# Side-chain requirements for a minibinder against a YjcQ family protein

The site on this YjcQ family protein from Morganellaceae posed a problem of mixed chemistry. Its helices and loops presented greasy side chains alongside hydroxyls, amides and charges. A binder had to cover the nonpolar surface without burying polar groups away from a partner.

Target sequence: MIDKFDRSLQRELLKLLYDLAPNTPEQQALNDFAEKFGSMDYLVANLQYLKGHGLIDTDFQSYIGGHVEVNTHKTKITSKGIDFLREDGGLSSVLNIQIIKIHSDTLSQLESFIIGSNMPEAEKMGLIAKLRELPASAIIHLTNELTVKAVLALPSALPLIQKYLAEMFR

Starting binder sequence: HPLSSAEKALLSIVVLNLVNVPFSPEEVERRVREVVREASDEQIRYMMDYARRREGERARRVYRLFEYYRRRR

Structures and binding outcomes throughout are computed predictions, with no experimental affinity data behind them.

The 73-residue binder met the target mainly through helix 1. Binder A6, A9 and L10 surrounded target F113, binder I13 lay against target Q109, L110 and T143, and binder N17 formed hydrogen bonds with target T143, N144 and T147. Each variant was built from the running best and compared with it. All mutations were in the binder, and every residue numbered 99 or higher belongs to the target.

## The edge of helix 2 and the face of helix 1

With E38P/A39S, the binder was predicted to grip the target about as well as before. At the end of helix 2, proline kept the glutamate's contact with target L152, while serine in the following loop only grazed V151, against which alanine had rested. This edge appeared tolerant, but the starting design remained the running best.

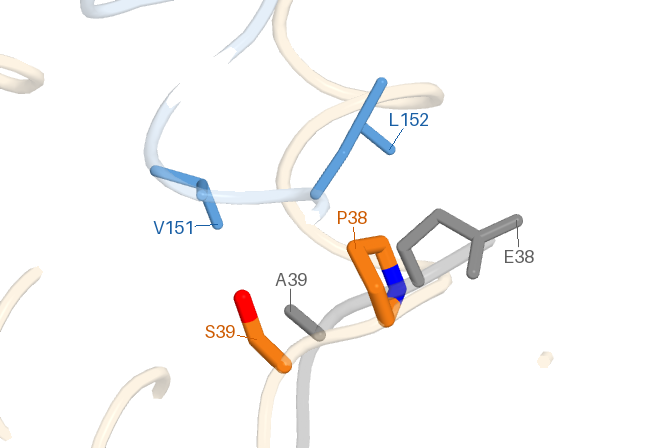
E38P/A39S beside target V151 and L152, with old side chains in gray, new ones in orange and target residues in blue. Here and below, any dashes link polar atoms that lie close in one sampled model; the description keeps to bonds found in a majority of the models.

The predicted interaction between the target and the A9V/L10Y variant suffered severely. In helix 1, A9 had touched target S112 and F113, and L10 had sat among F113, A150, L154 and A157. The variant could not be placed reliably on the target. Enlarging both side chains may have crowded F113, although neither mutation could be blamed individually.

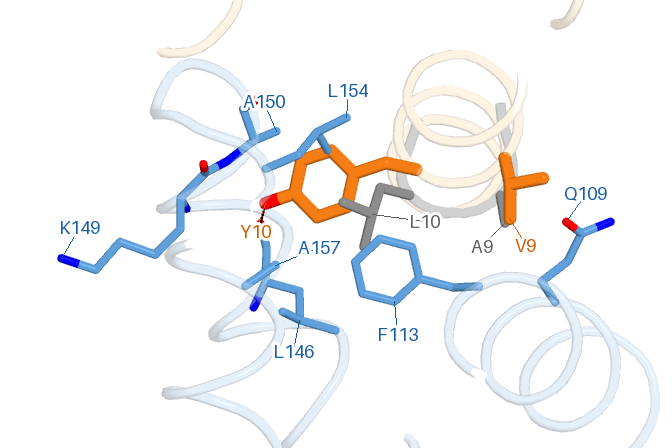
A9V/L10Y with target F113, L146, A150, L154 and A157.

The binder was next changed by L16F/Q43N, and what followed was a large impairment of predicted binding. L16 in helix 1 had leaned on target D105, whereas Q43 in helix 3 had only skimmed V151. No trustworthy binding mode emerged. A rigid ring might fit poorly beside the aspartate, but a cost from shortening Q43 could not be excluded.

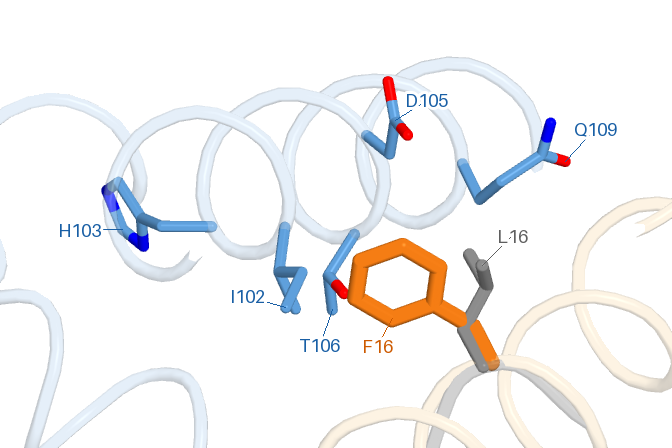
L16F, overlaid on the earlier design's pose, near target I102, D105, T106 and Q109.

As for I13V, the binder ended up binding better in the prediction. Valine, one carbon smaller, retained the isoleucine's contacts with target Q109, L110 and T143, and binder R31 in helix 2 gained a hydrogen bond to the backbone of N144. Trimming the middle of helix 1 may have let the binder settle more comfortably. I13V was carried forward.

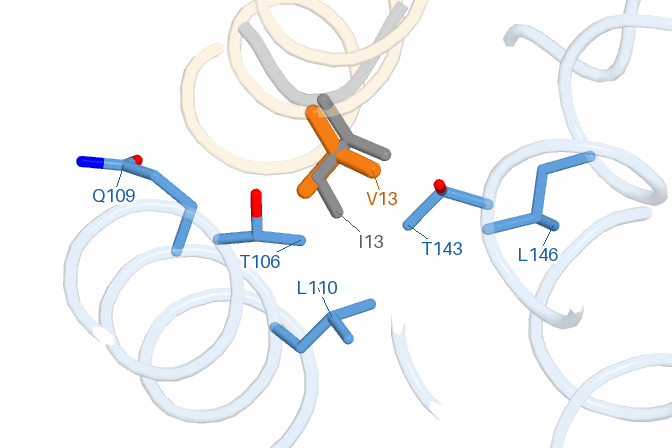
I13V among target Q109, L110, T143 and L146.

## The loop after helix 1

Under V21H, the computed affinity moved downward. Histidine touched target I140, as valine had in this loop, and binder V14 picked up V151, but the salt bridge between binder R54 and target D105 disappeared. A polar ring was probably a poorer neighbor for isoleucine, and the distant changes suggested that the binder had shifted. Valine stayed.

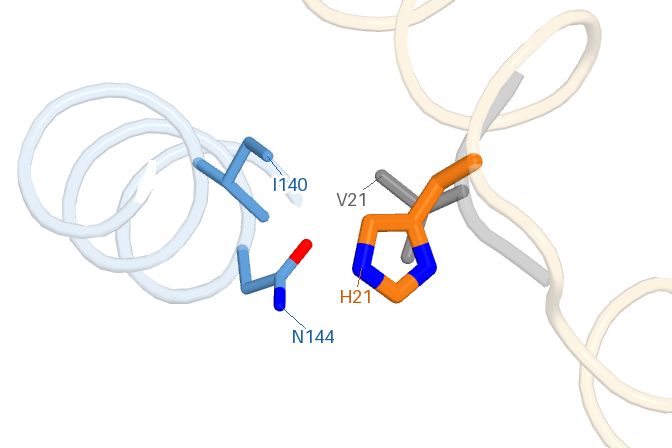
V21H next to target I140 and N144.

## The hydrophobic patch around F113

With L10N, the binder was predicted to hold the target far more weakly. In the running best, L10 contacted target F113, L152 and A157; with asparagine, the position of the binder became uncertain. A short amide would cover less of this patch and give up water with little chance of replacement hydrogen bonds. Leucine was retained.

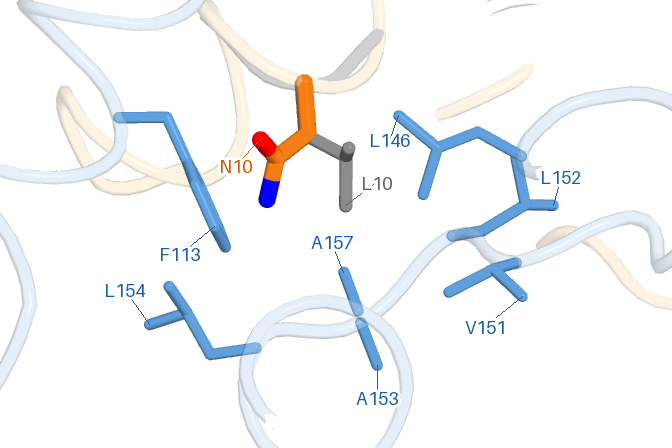
L10N, overlaid on the earlier design's pose, among target F113, L146, L152 and A157.

The modelled interaction with the L10Q variant also suffered greatly. Glutamine reached target F113 and A157 but not L152. Binder L16 gained a contact with Q109, while F23 and R31 both lost hold of N144. The longer amide did not rescue the position, which pointed to polarity, rather than reach alone, as the difficulty.

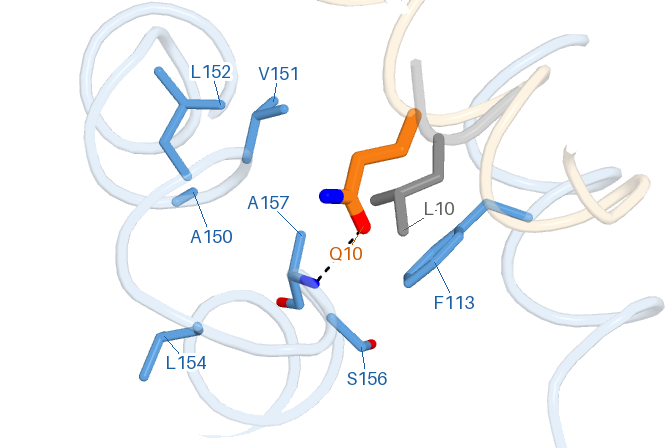
L10Q with target F113, L152, L154 and A157.

## The helical surface from D105 to T147

Introducing L16V/R31E brought a large impairment of predicted binding. L16 had rested against target D105, and R31 had donated a hydrogen bond to the backbone of N144. The variant had no dependable docked arrangement. Glutamate cannot ordinarily donate that bond, and valine has less reach and favors helices less than leucine. Either change could have contributed, and neither was kept.

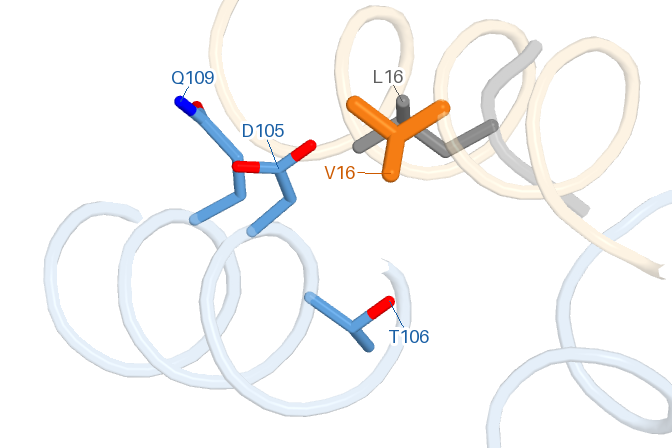
L16V beside target D105, T106 and Q109.

As for V14I/E34L, the binder came out with better predicted binding. Isoleucine kept the valine's contact with target T147 and extended to L146. In helix 2, L34 only brushed V148 and A150, as E34 had. Added nonpolar contact at position 14 was a plausible explanation, but the mutations were not tested separately. The pair entered the running best despite losing the bond from binder R31 to the N144 backbone.

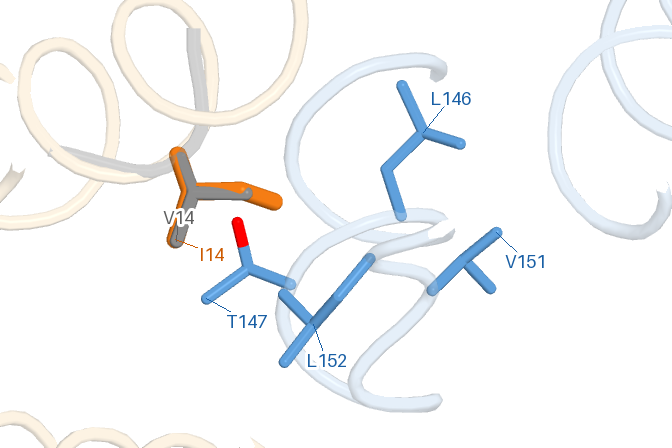
V14I with target L146, T147, V151 and L152.

Under N17G, the predicted affinity fell. Asparagine in helix 1 had hydrogen-bonded to target T143, N144 and T147, whereas glycine made only marginal contact with the threonines. Binder V13 also lost T143, and L11 and V35 lost L152. An amide can both donate and accept hydrogen bonds, which likely suited this polar cluster, and glycine may also have loosened the helix. N17 stayed.

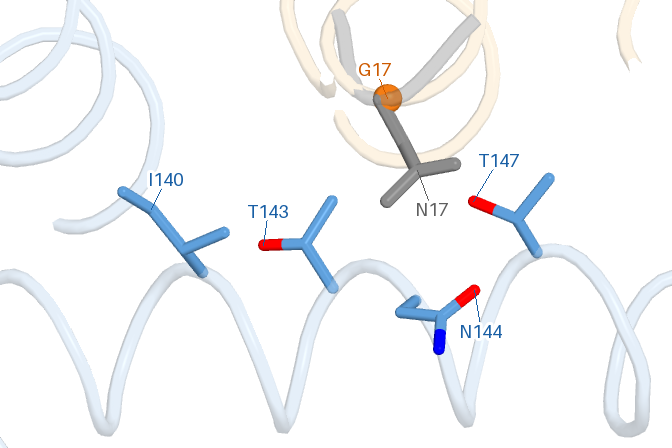
N17G facing target T143, N144 and T147.

## The target loop around L152

With L10F, the binder's modelled grip on the target weakened. Leucine had by then been contacting target F113, L146, L152, A153 and A157; phenylalanine exchanged L152 and A153 for A150 and L154. Binder R31 regained its bond to the N144 backbone, but A6 lost L154, L11 lost L152 and L18 lost T147. The ring cost less than either amide had in the earlier background, consistent with a site that preferred nonpolar groups but fitted leucine's shape better.

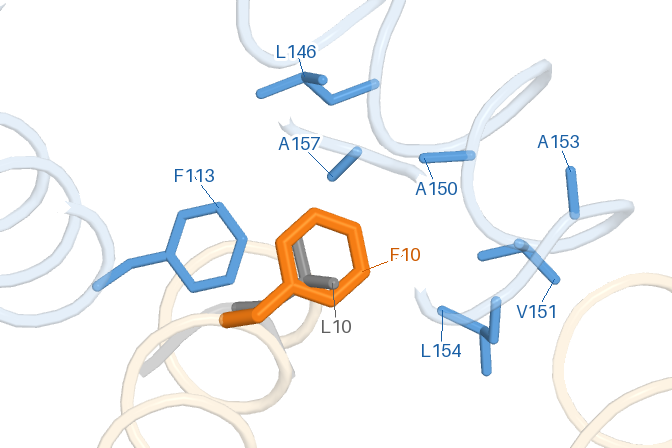
L10F among target F113, L146, A150, L154 and A157.

## The binder's loop and helix 2

The predicted interaction between the target and the P22S variant benefited. Neither proline nor serine at this loop position touched the target consistently. Nearby, binder V21 switched from I140 to I99, L16 gained T106, and N20 lost I102. Removing proline's backbone constraint may have let the loop rearrange, though the contacts did not establish why this helped. P22S joined the running best.

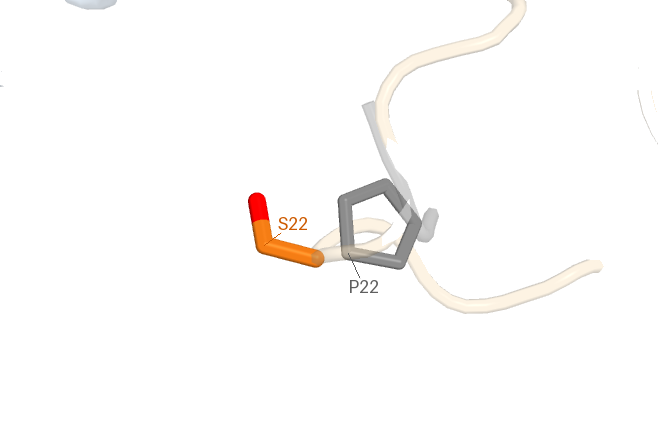
P22S, with no target residue close enough to be drawn.

The binder was then changed by E38V, with no net effect on predicted binding. Glutamate had been touching target A150, and valine touched L152 instead. As with the earlier proline, removing the charge here offered no clear advantage, so E38 was retained.

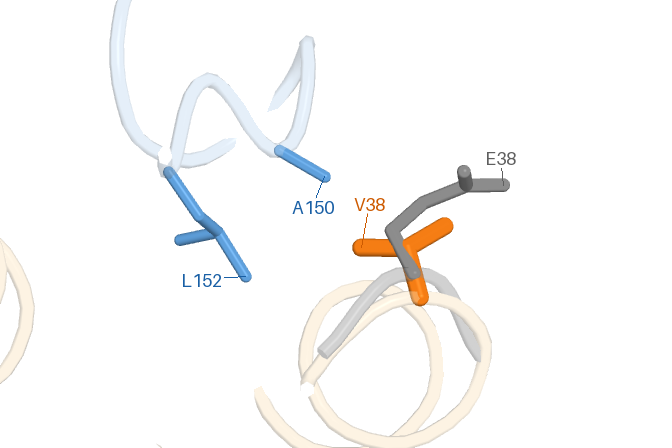
E38V near target A150 and L152.

## The N-terminal half of helix 1

As for A9L, the binder was predicted to bind much worse. Leucine kept the alanine's contacts with target S112 and F113 and added Q109. Binder A6 moved from G116 to F113 and F23 gained I140, while L10 lost A153 and N17 lost its close packing with T147. The larger side chain probably wedged the helices out of their preferred fit, a reading also compatible with A9V/L10Y. Alanine stayed.

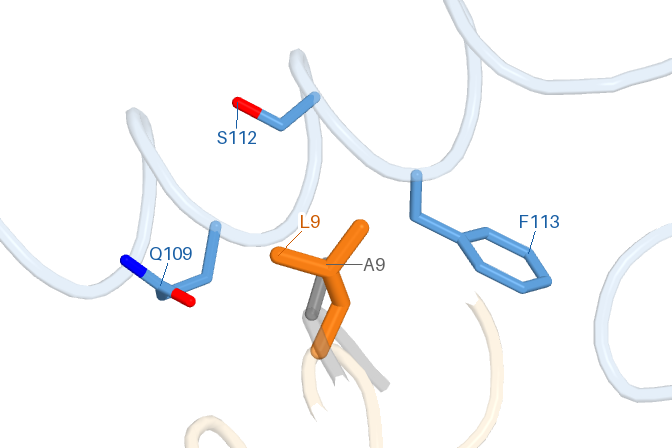
A9L against target Q109, S112 and F113.

Under A6R, the computed affinity declined. Alanine had contacted target G116 and L154; arginine lay along F113, G116 and S117 and hydrogen-bonded to S117. Binder L10 gained L154 but lost L152 and A153, and N17 fitted less closely against T147. The new bond apparently did not repay the disturbance of placing a long, charged residue opposite a glycine, and it was not adopted.

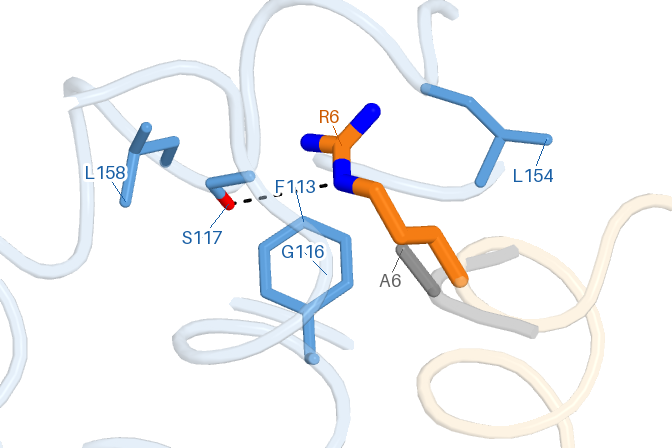
A6R with target F113, G116, S117 and L154.

With L11M, the predicted grip on the target stayed about the same. Methionine replaced leucine against target L152, and binder A6 gained a contact with F113. The similarly sized nonpolar side chains seemed interchangeable here, and the running best kept L11.

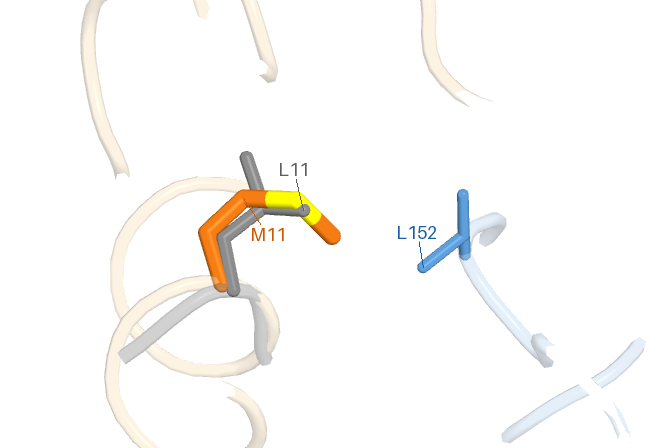
L11M beside target L152.

## The surface around D105

The modelled interaction with the L16Y variant suffered. Leucine had contacted target D105 and T106; tyrosine lay against I102, D105 and Q109 and hydrogen-bonded to D105. Binder Y50 gained a hydrogen bond to Q109, but the R54 salt bridge to D105 was lost, as were the packing of N17 with T143 and of V21 with I99. Tyrosine may have displaced the arginine from the aspartate, trading a charge pair for a neutral hydrogen bond. Leucine was kept.

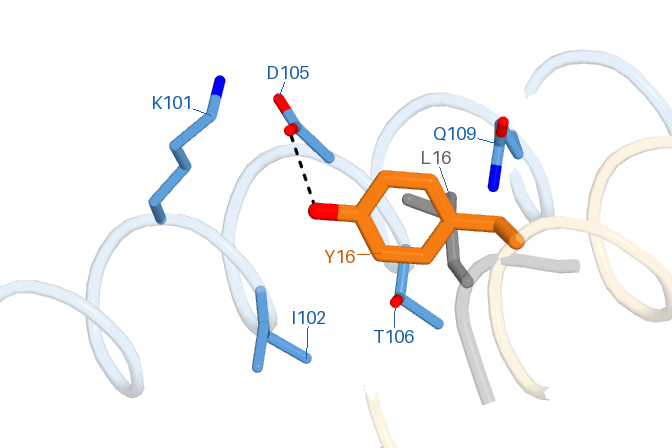
L16Y among target I102, D105, T106 and Q109.

## The resulting interface

The best design overall carried I13V/V14I/P22S/E34L. It was predicted to bind far better than the starting design, and its interface was modelled with confidence.

Final binder sequence: HPLSSAEKALLSVIVLNLVNVSFSPEEVERRVRLVVREASDEQIRYMMDYARRREGERARRVYRLFEYYRRRR

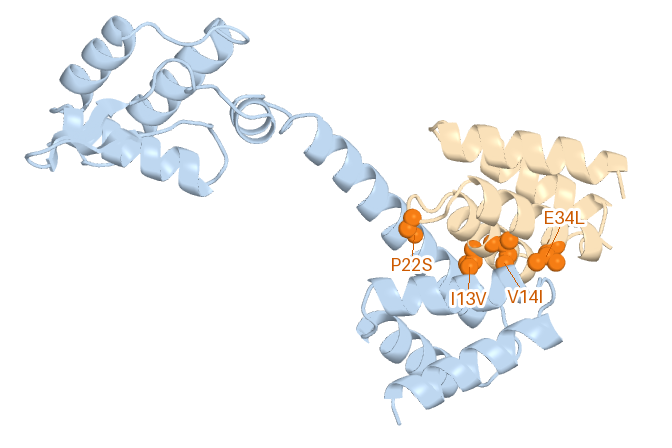
The whole final complex, with the target in pale blue, the binder in pale orange and side chains that differ from the start as orange spheres.

The predictions favored a closely fitted helix 1, with small residues at binder positions 6 and 9, opposite target G116, S112 and F113. Position 10 called for leucine in the hydrophobic patch of F113, L146, L152, A153 and A157. Valine was preferred to isoleucine at 13, and isoleucine at 14 reached L146 and T147, although its benefit was seen only together with E34L.

Further along, the predictions favored asparagine at 17 for hydrogen bonding to T143, N144 and T147, and leucine at 16 beside the R54 salt bridge to D105. In the loop, they preferred valine to histidine at 21 and serine to proline at 22. Positions 11 and 38 tolerated the replacements tried.

The changes to avoid, on these predictions, were added bulk at 6 and 9, amides or an aromatic ring at 10, tyrosine at 16 and removal of the side chain at 17. New contacts or hydrogen bonds did not ensure better predicted binding when they came at the expense of the existing fit.